The starting design was an 88-residue helical minibinder that lay with its first and third helices against a largely helical surface of the flagellar protein FliT from Thioalkalivibrio sp.

Target sequence: MVGATASASLEQALALLDEALVQAEAGRWERVAELDARCRDASQAVVQGVGDDDPGPLADGLKRLRDRHHRLLELAEAQRERLAEARRTSARGRRGTRAYEDNA

Starting design: SKKKKKALIEFLMEWAEEATEIAKEFFPDEELKKKKEKKLEEFKKEIRKILAKGELDKAIKAFLKFVFDVKGDITSLLAKWIMKQIKA

In silico complex, binder last:
């Protein structure tokens, strides 16, 4: 995006991350990866705008970005734990089926 | 203002350390965890040189690049891992 300020690019990155949170809650992790890639592109424009903008508003926006990323990581960790638990439960089910067959 | 830029740098240092610790939690391999720690330490050495020259904007740019790369790498790895587990 030509001519974007750091603040404008940061707002774009925040919007992309907010959409990624919606998609993560919906379980659409491929869409999350796509949105993250676009967020990384917008973030590069933030870097380029350093020095041109007031650092105070920039710091405030970056704190919001960190908070949103923390939320995304929480959703990812919850999903990972659900998948790990499903795998443990499936493994126990197979042993239980085997034990039942042995006893029959 | 230089005061505000220094405060931003302090925030970014904290974020860089935090992001590195989070990245280590998502790598199961101890060698990869050590590699992430070494990358942070090498980055800190570079940052000290930039700060010694008083180049605050350059330091902020370097911190942002580091943090955004670590953040994006964590998200990408987690998303790929999750998608792979769902397909399996």
């Amino acid at each position: 995006m030509v001519g974007a300020t750091a603040s404008a690019s940061l707002e774009q990155a925040l919007a992309l991350l907010d959409e990624a949170l919606v998609q993560a809650e919906a379980g659409r992790w491929e869409r999350v990866a796509e949105l993250d890639a676009r967020c990384r592109d917008a973030s590069q424009a933030v870097v380029q705008g350093v020095g041109d903008d007031d650092p105070g508003p920039l710091a405030d926006g970056l704190k919001r970005l960190r908070d949103r990323h923390h939320r995304l990581l929480e959703l990812a960790e919850a999903q990972r734990e659900r998948l790990a638990e499903a795998r443990r439960t499936s493994a126990r089910g197979r042993r239980g089926t085997r034990a039942y067959e042995d006893n029959a | 203002s230089k005061k505000k830029k220094k405060a931003l740098i302090e925030f970014l240092m904290e974020w860089a350390e935090e992001a590195t610790e989070i990245a280590k939690e998502f790598f199961p391999d101890e060698e990869l965890k050590k590699k992430k720690e070494k990358k942070l330490e090498e980055f800190k050495k570079e940052i000290r040189k930039i700060l010694a020259k008083g180049e605050l904007d350059k330091a902020i740019k370097a911190f942002l690049k580091f943090v955004f790369d670590v953040k994006g790498d964590i998200t990408s790895l987690l998303a790929k891992w999750i998608m792979k587990q769902i397909k399996a």

In helix 1, binder L8, F11 and W15 covered the target stretch from L58 to R66. Helix 3 ran from target V47 and V50, past the charged D36 and R40, to W29 and L83. Every structure and binding effect described here was computed, not measured. Each variant was built on the incumbent, the best design so far, and compared with it.

The first variant changed L to Y at position 64 and M to R at position 83, both in helix 3. L64 had rested against target V47 and L62, and M83 against target W29 and E30. With these changes, the binder was expected to bind far less tightly. Y64 hydrogen-bonded to target S43 and reached V46, while R83 lost W29 and only grazed E30. Crowding at 64 or lost hydrophobic contact at 83 could have been responsible. The starting design remained the incumbent.

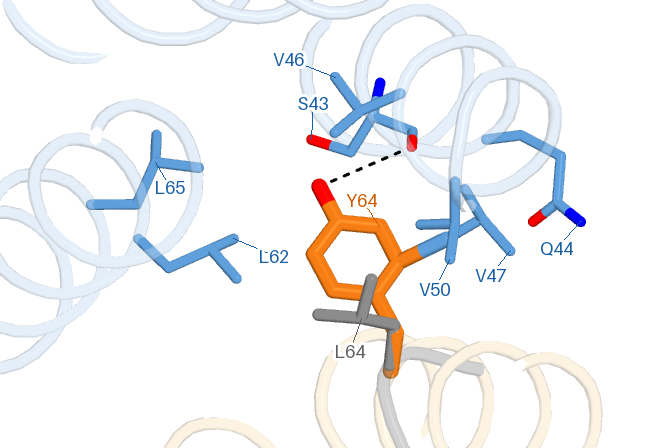
L to Y at position 64 near target S43, V46, V47 and L62, with the old side chain gray, the new one orange and target residues blue. These views use one predicted model apiece and draw its polar contacts as dashes; some don't hold up in repeat predictions, and the text doesn't count them.

Next came F to Y at position 26, where the helix 1 phenylalanine lay against target E77 and R80. The predicted effect was favorable for binding. Y26 kept both contacts and hydrogen-bonded to E77, so the hydroxyl probably supplied a polar partner without sacrificing the ring's packing. This variant became the incumbent.

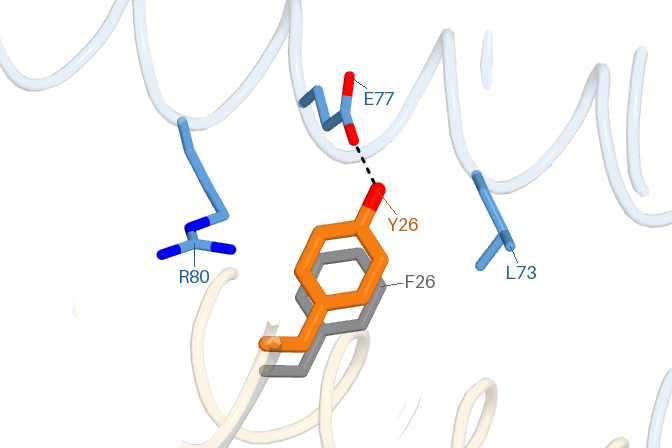
F to Y at position 26, with target L73, E77 and R80.

K to S at position 71 replaced a lysine that touched target H69 and, in the incumbent, formed a salt bridge with target D36. Predicted affinity held steady. S71 still met H69, and the loss of the bridge suggested that it had contributed little. The incumbent stood.

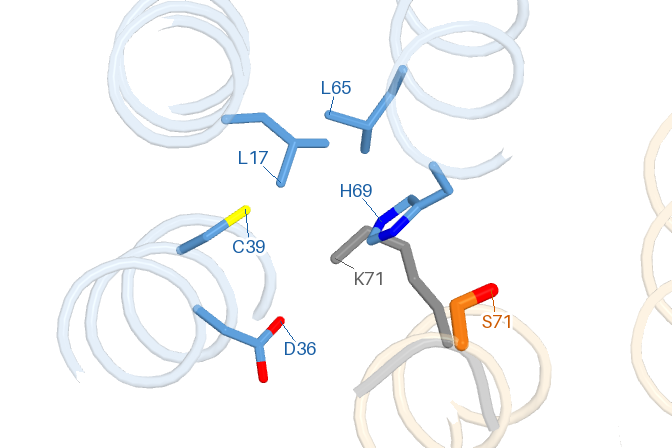
K to S at position 71, with target D36, C39 and H69.

D to I at position 73 was paired with I to V at position 74. D73 had formed a salt bridge with target R40, and I74 had sat against target H69. The binder was expected to bind less tightly, and neither change was kept. I73 only skimmed R40, and V74 left H69 for a faint contact with target L73. The lost charge pair, the thinner packing or both may have mattered.

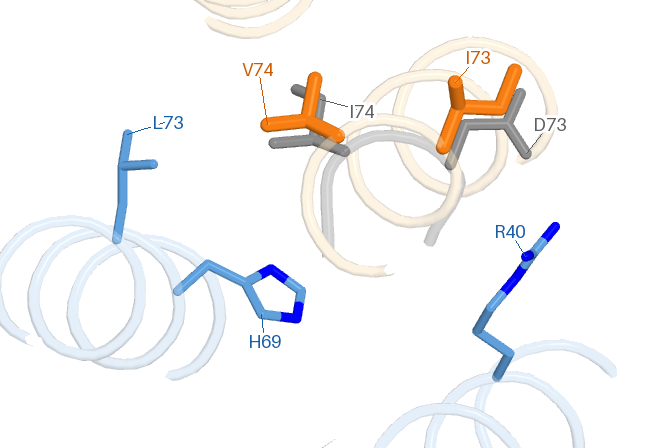
D to I at position 73 and I to V at position 74, with target R40, H69 and L73.

Another variant combined Y to W at position 26 with G to K at position 72. Y26 had hydrogen-bonded to target E77, and G72 had hardly met target D36 and R40. The modelled effect was unfavorable, so the incumbent stayed. W26 reached target A76 but lacked the hydrogen bond. K72 put a positive charge beside R40, whose bridge with binder D73 disappeared. Either change was a plausible cause.

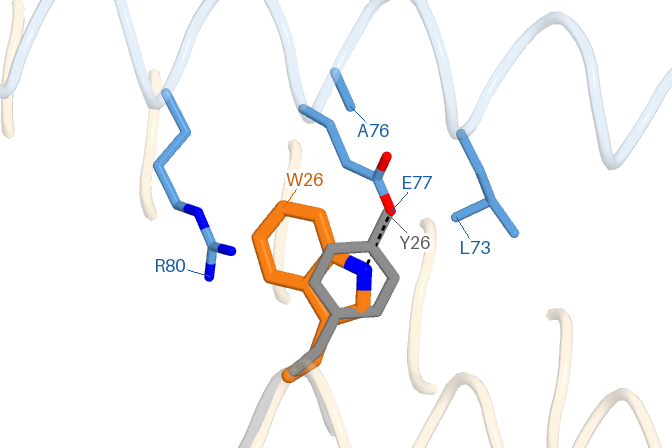
Y to W at position 26, with target A76, E77 and R80.

K to R at position 61 altered a side chain lying along target V47 and V50. Computed affinity was about the same, and the change was not retained. R61 kept both contacts, as a similarly long side chain might, and its new hydrogen bond to the V50 backbone brought no evident gain.

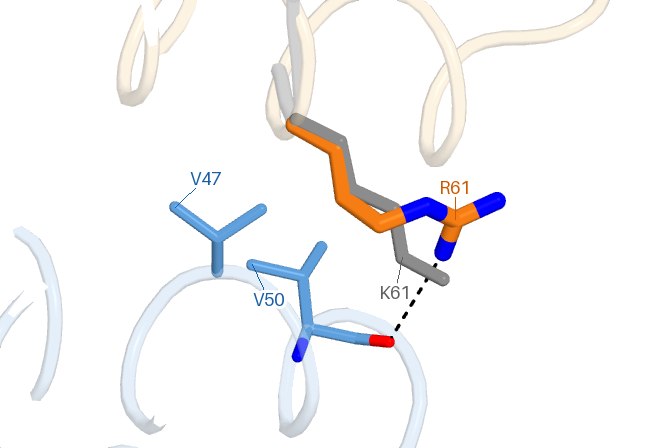
K to R at position 61, with target V47 and V50.

K to R at position 61 was then combined with L to F at position 64, the leucine that met target V47 and L62. This binder was expected to bind less tightly and was set aside. F64 added target V46, but binder F68 lost V47, and the links from binder D73 to target R40 and binder T75 to target H69 broke. Since R61 alone had been neutral, the ring at 64 was the likelier cause, perhaps by crowding the helix.

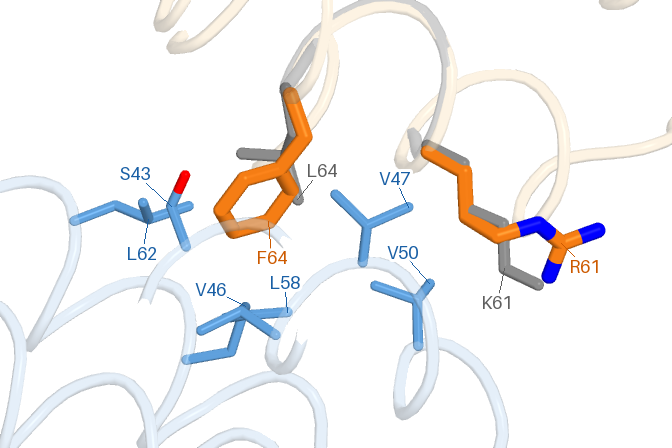
L to F at position 64 and K to R at position 61, with target V46, V47, V50 and L62.

I to T at position 22 came with G to S at position 72. I22 had leaned on target L73, while G72 had scarcely reached target D36 and R40. The pair was predicted to be neutral for binding and was not adopted. T22 drew back from L73, and S72 hydrogen-bonded to D36 and touched R40. The effects may have cancelled, or both may have been small.

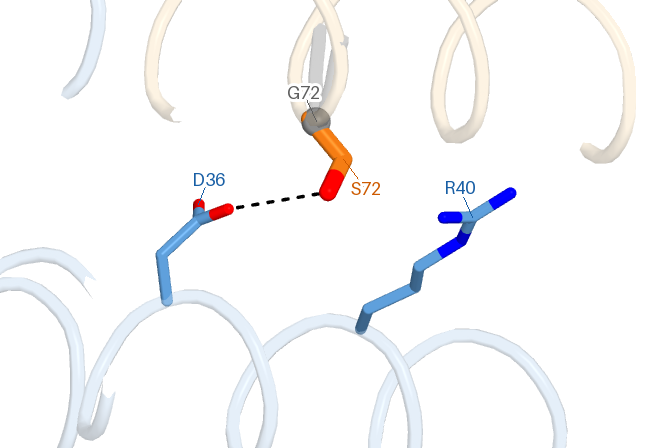
G to S at position 72, with target D36 and R40.

I to V at position 82 shortened a side chain nestled among target W29, A76, Q79 and R80. Predicted affinity declined, and I82 stayed. V82 lost R80 while keeping the other contacts, which suggested that isoleucine's extra carbon helped fill this site.

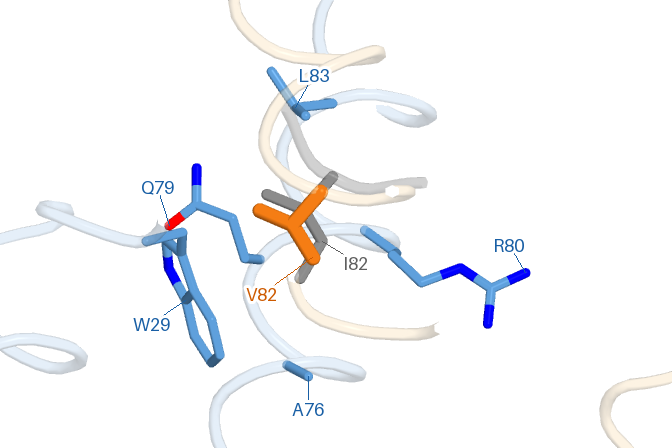
I to V at position 82, with target W29, A76, Q79 and R80.

The next variant carried K to L at position 5 and T to A at position 75. K5 had touched target P55, and T75 had lain against target D36 while hydrogen-bonding to H69. The binder was expected to bind much less tightly, leaving the incumbent in place. L5 still met P55, but A75 lost the hydrogen bond and only brushed target D36 and L73. Binder L8, W15 and I22 also shed hydrophobic contacts. Losing the threonine seemed the likelier cause, though it was not tested alone.

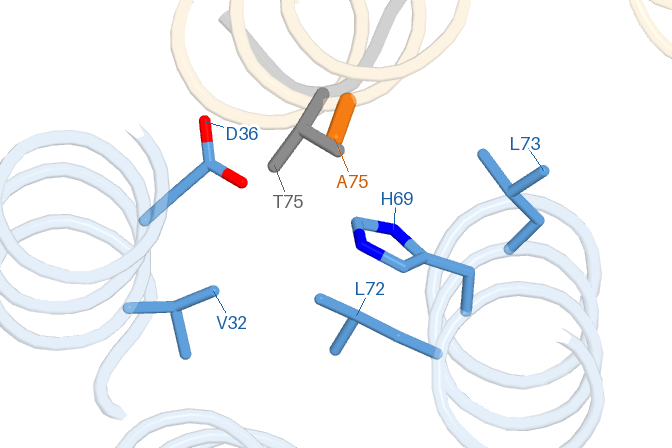
T to A at position 75, with target D36, H69 and L73.

K to F at position 4 accompanied K to V at position 65. K4 had formed a salt bridge with target D54 and touched P55, and K65 had touched target V47. The computed effect was neutral, and neither change went forward. F4 and V65 kept the contacts with P55 and V47, so the lost bridge at the interface's edge appeared dispensable.

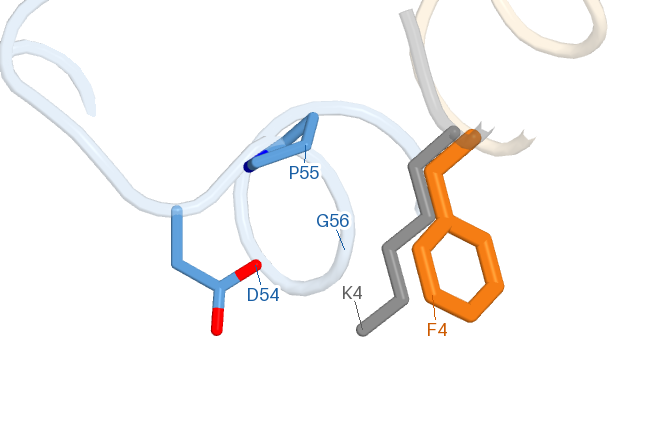
K to F at position 4, with target D54, P55 and G56.

I to V at position 74 was then tried alone, shortening the residue against target H69. Modelled affinity fell, and I74 was retained. V74 again only grazed target L73, binder W15 lost target L65, and binder F68 lost target L62. Isoleucine probably supported the surrounding packing, and this change could by itself explain the earlier decline alongside I73.

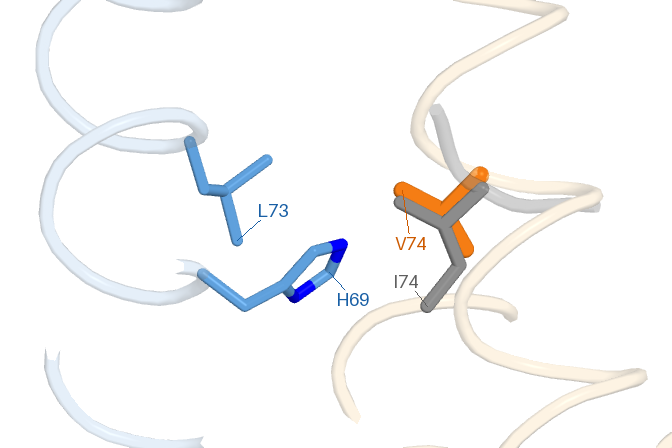
I to V at position 74, with target H69 and L73.

Y to G at position 26 was joined by A to G at position 88. Y26 had engaged target E77 and R80, whereas the terminal A88 had hardly reached target R87. The binder was expected to bind far less tightly, and the variant was dropped. G26 offered only a backbone hydrogen bond to R80, and G88 made no lasting contact. Removal of the ring probably dominated, given how little A88 had touched.

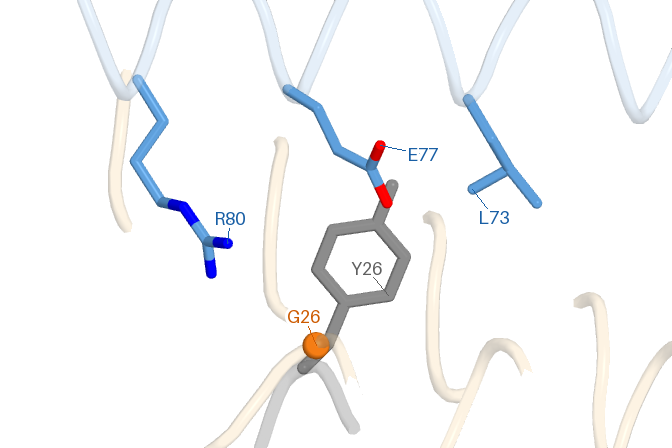
Y to G at position 26, with target L73, E77 and R80.

G to S at position 72 was next made alone, at the glycine just within reach of target D36 and R40. The predicted effect was neutral, and the incumbent stood. S72 hydrogen-bonded to D36, but binder D73 lost its bridge to R40, possibly an even trade. This also suggested that T22 had cost little earlier.

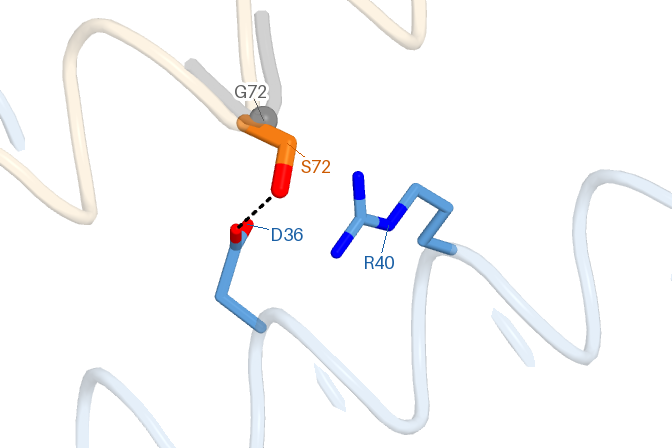
G to S at position 72, with target D36 and R40.

L to Y at position 78 replaced a leucine resting on target A76. Computed affinity declined, so L78 stayed. Y78 added target L73, while binder I82 lost target R80. The ring may have disturbed its neighbor, but the neutral S71 variant had lost that contact too, so the contacts did not settle the cause.

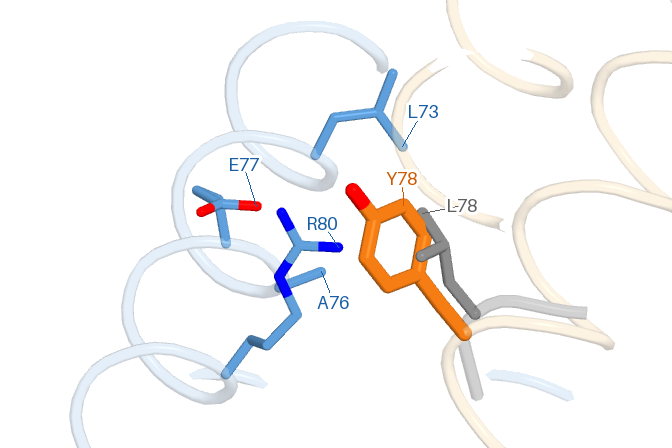
L to Y at position 78, with target L73, A76 and R80.

G to S at position 72 was then combined with S to Q at position 76. G72 had only skirted target D36 and R40, and S76 had no persistent target contact. With both changes, the binder was expected to bind more tightly, and it became the incumbent. S72 hydrogen-bonded to D36 and R40. Q76 lay against target A33 and hydrogen-bonded to its backbone and to D36. As S72 alone had been neutral, glutamine's longer reach probably made the difference, though it may have needed the serine.

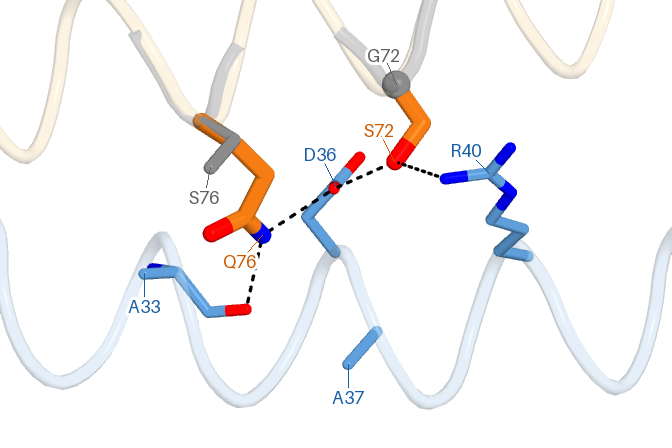
G to S at position 72 and S to Q at position 76, with target A33, D36, A37 and R40.

Q to D at position 85 replaced a glutamine hydrogen-bonded to target R87. The modelled effect was neutral, and Q85 stayed. The shorter D85 only brushed target L83 and R87 and formed no salt bridge, suggesting that the original peripheral bond mattered little.

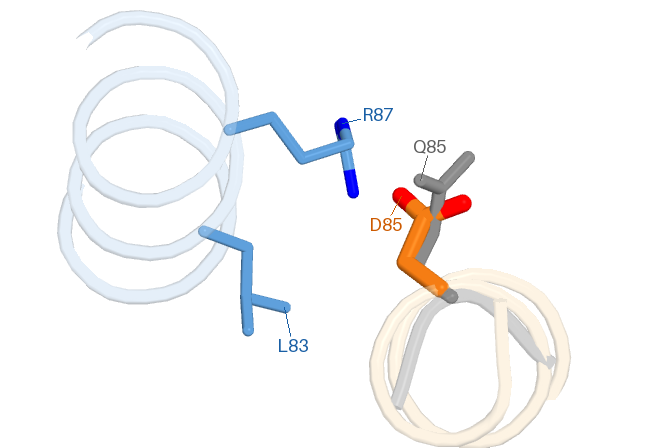
Q to D at position 85, with target L83 and R87.

S to K at position 72 replaced the serine hydrogen-bonded to target D36 and R40. Predicted affinity declined, and S72 was kept. K72 lost those bonds and again set a positive charge beside R40. Repulsion was a likely reason, consistent with the earlier K72 variant.

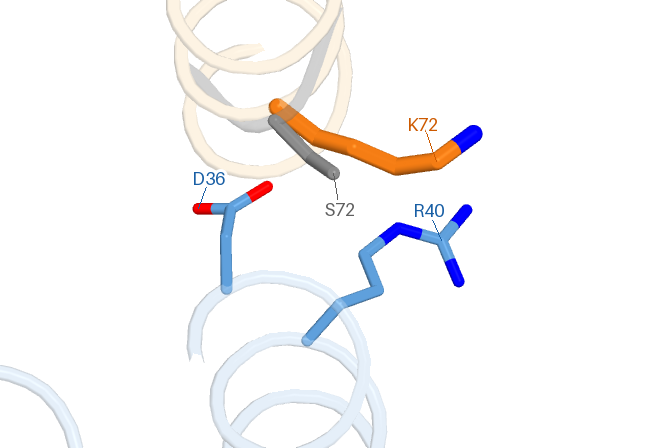
S to K at position 72, with target D36 and R40.

K to I at position 71 replaced the lysine that bridged to target D36, touched H69 and hydrogen-bonded to it through the backbone. The binder was expected to bind just as tightly, and the incumbent stood. I71 kept both interactions with H69 but not the bridge. As with serine, the charge seemed unnecessary.

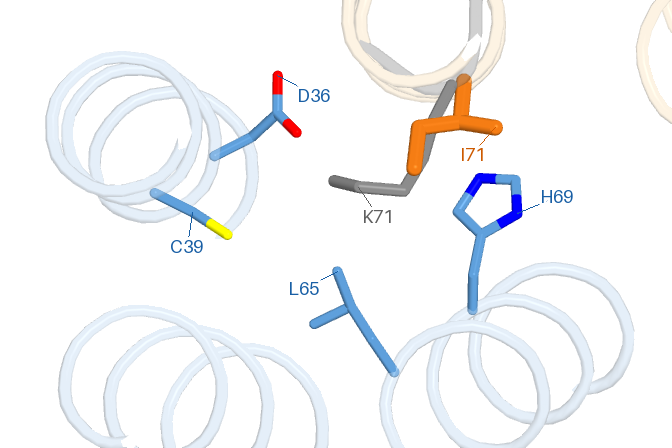
K to I at position 71, with target D36, C39 and H69.

The best design overall carried F to Y at position 26, G to S at position 72 and S to Q at position 76. It was predicted to bind far better than the starting design, with a confidently modelled interface.

Final design: SKKKKKALIEFLMEWAEEATEIAKEYFPDEELKKKKEKKLEEFKKEIRKILAKGELDKAIKAFLKFVFDVKSDITQLLAKWIMKQIKA

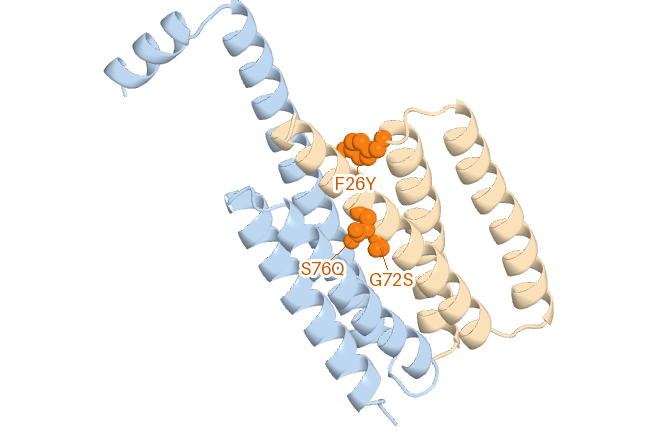
The whole final complex, with the target pale blue, the binder pale orange and side chains that differ from the start as orange spheres.

The predictions favored a hydrophobic interface supplemented by well-placed polar groups. Binder L8, F11, W15 and F68 covered the target surface around L62 throughout, though they were never changed. Aliphatic side chains of the right size did best nearby and along helix 3: leucine rather than an aromatic at 78 and probably 64, and isoleucine rather than valine at 74 and 82. Position 26 favored tyrosine, with its ring against target E77 and R80 and its hydroxyl bonded to E77. Around target A33, D36, R40 and H69, the preference was for uncharged hydrogen-bonding residues: Q76 together with S72, and probably T75.

Binder positions 4, 61, 65, 71 and 85 tolerated the replacements tried. The predictions argued against lysine beside target R40, against trimming well-packed side chains, and against adding bulk merely to reach more of the target.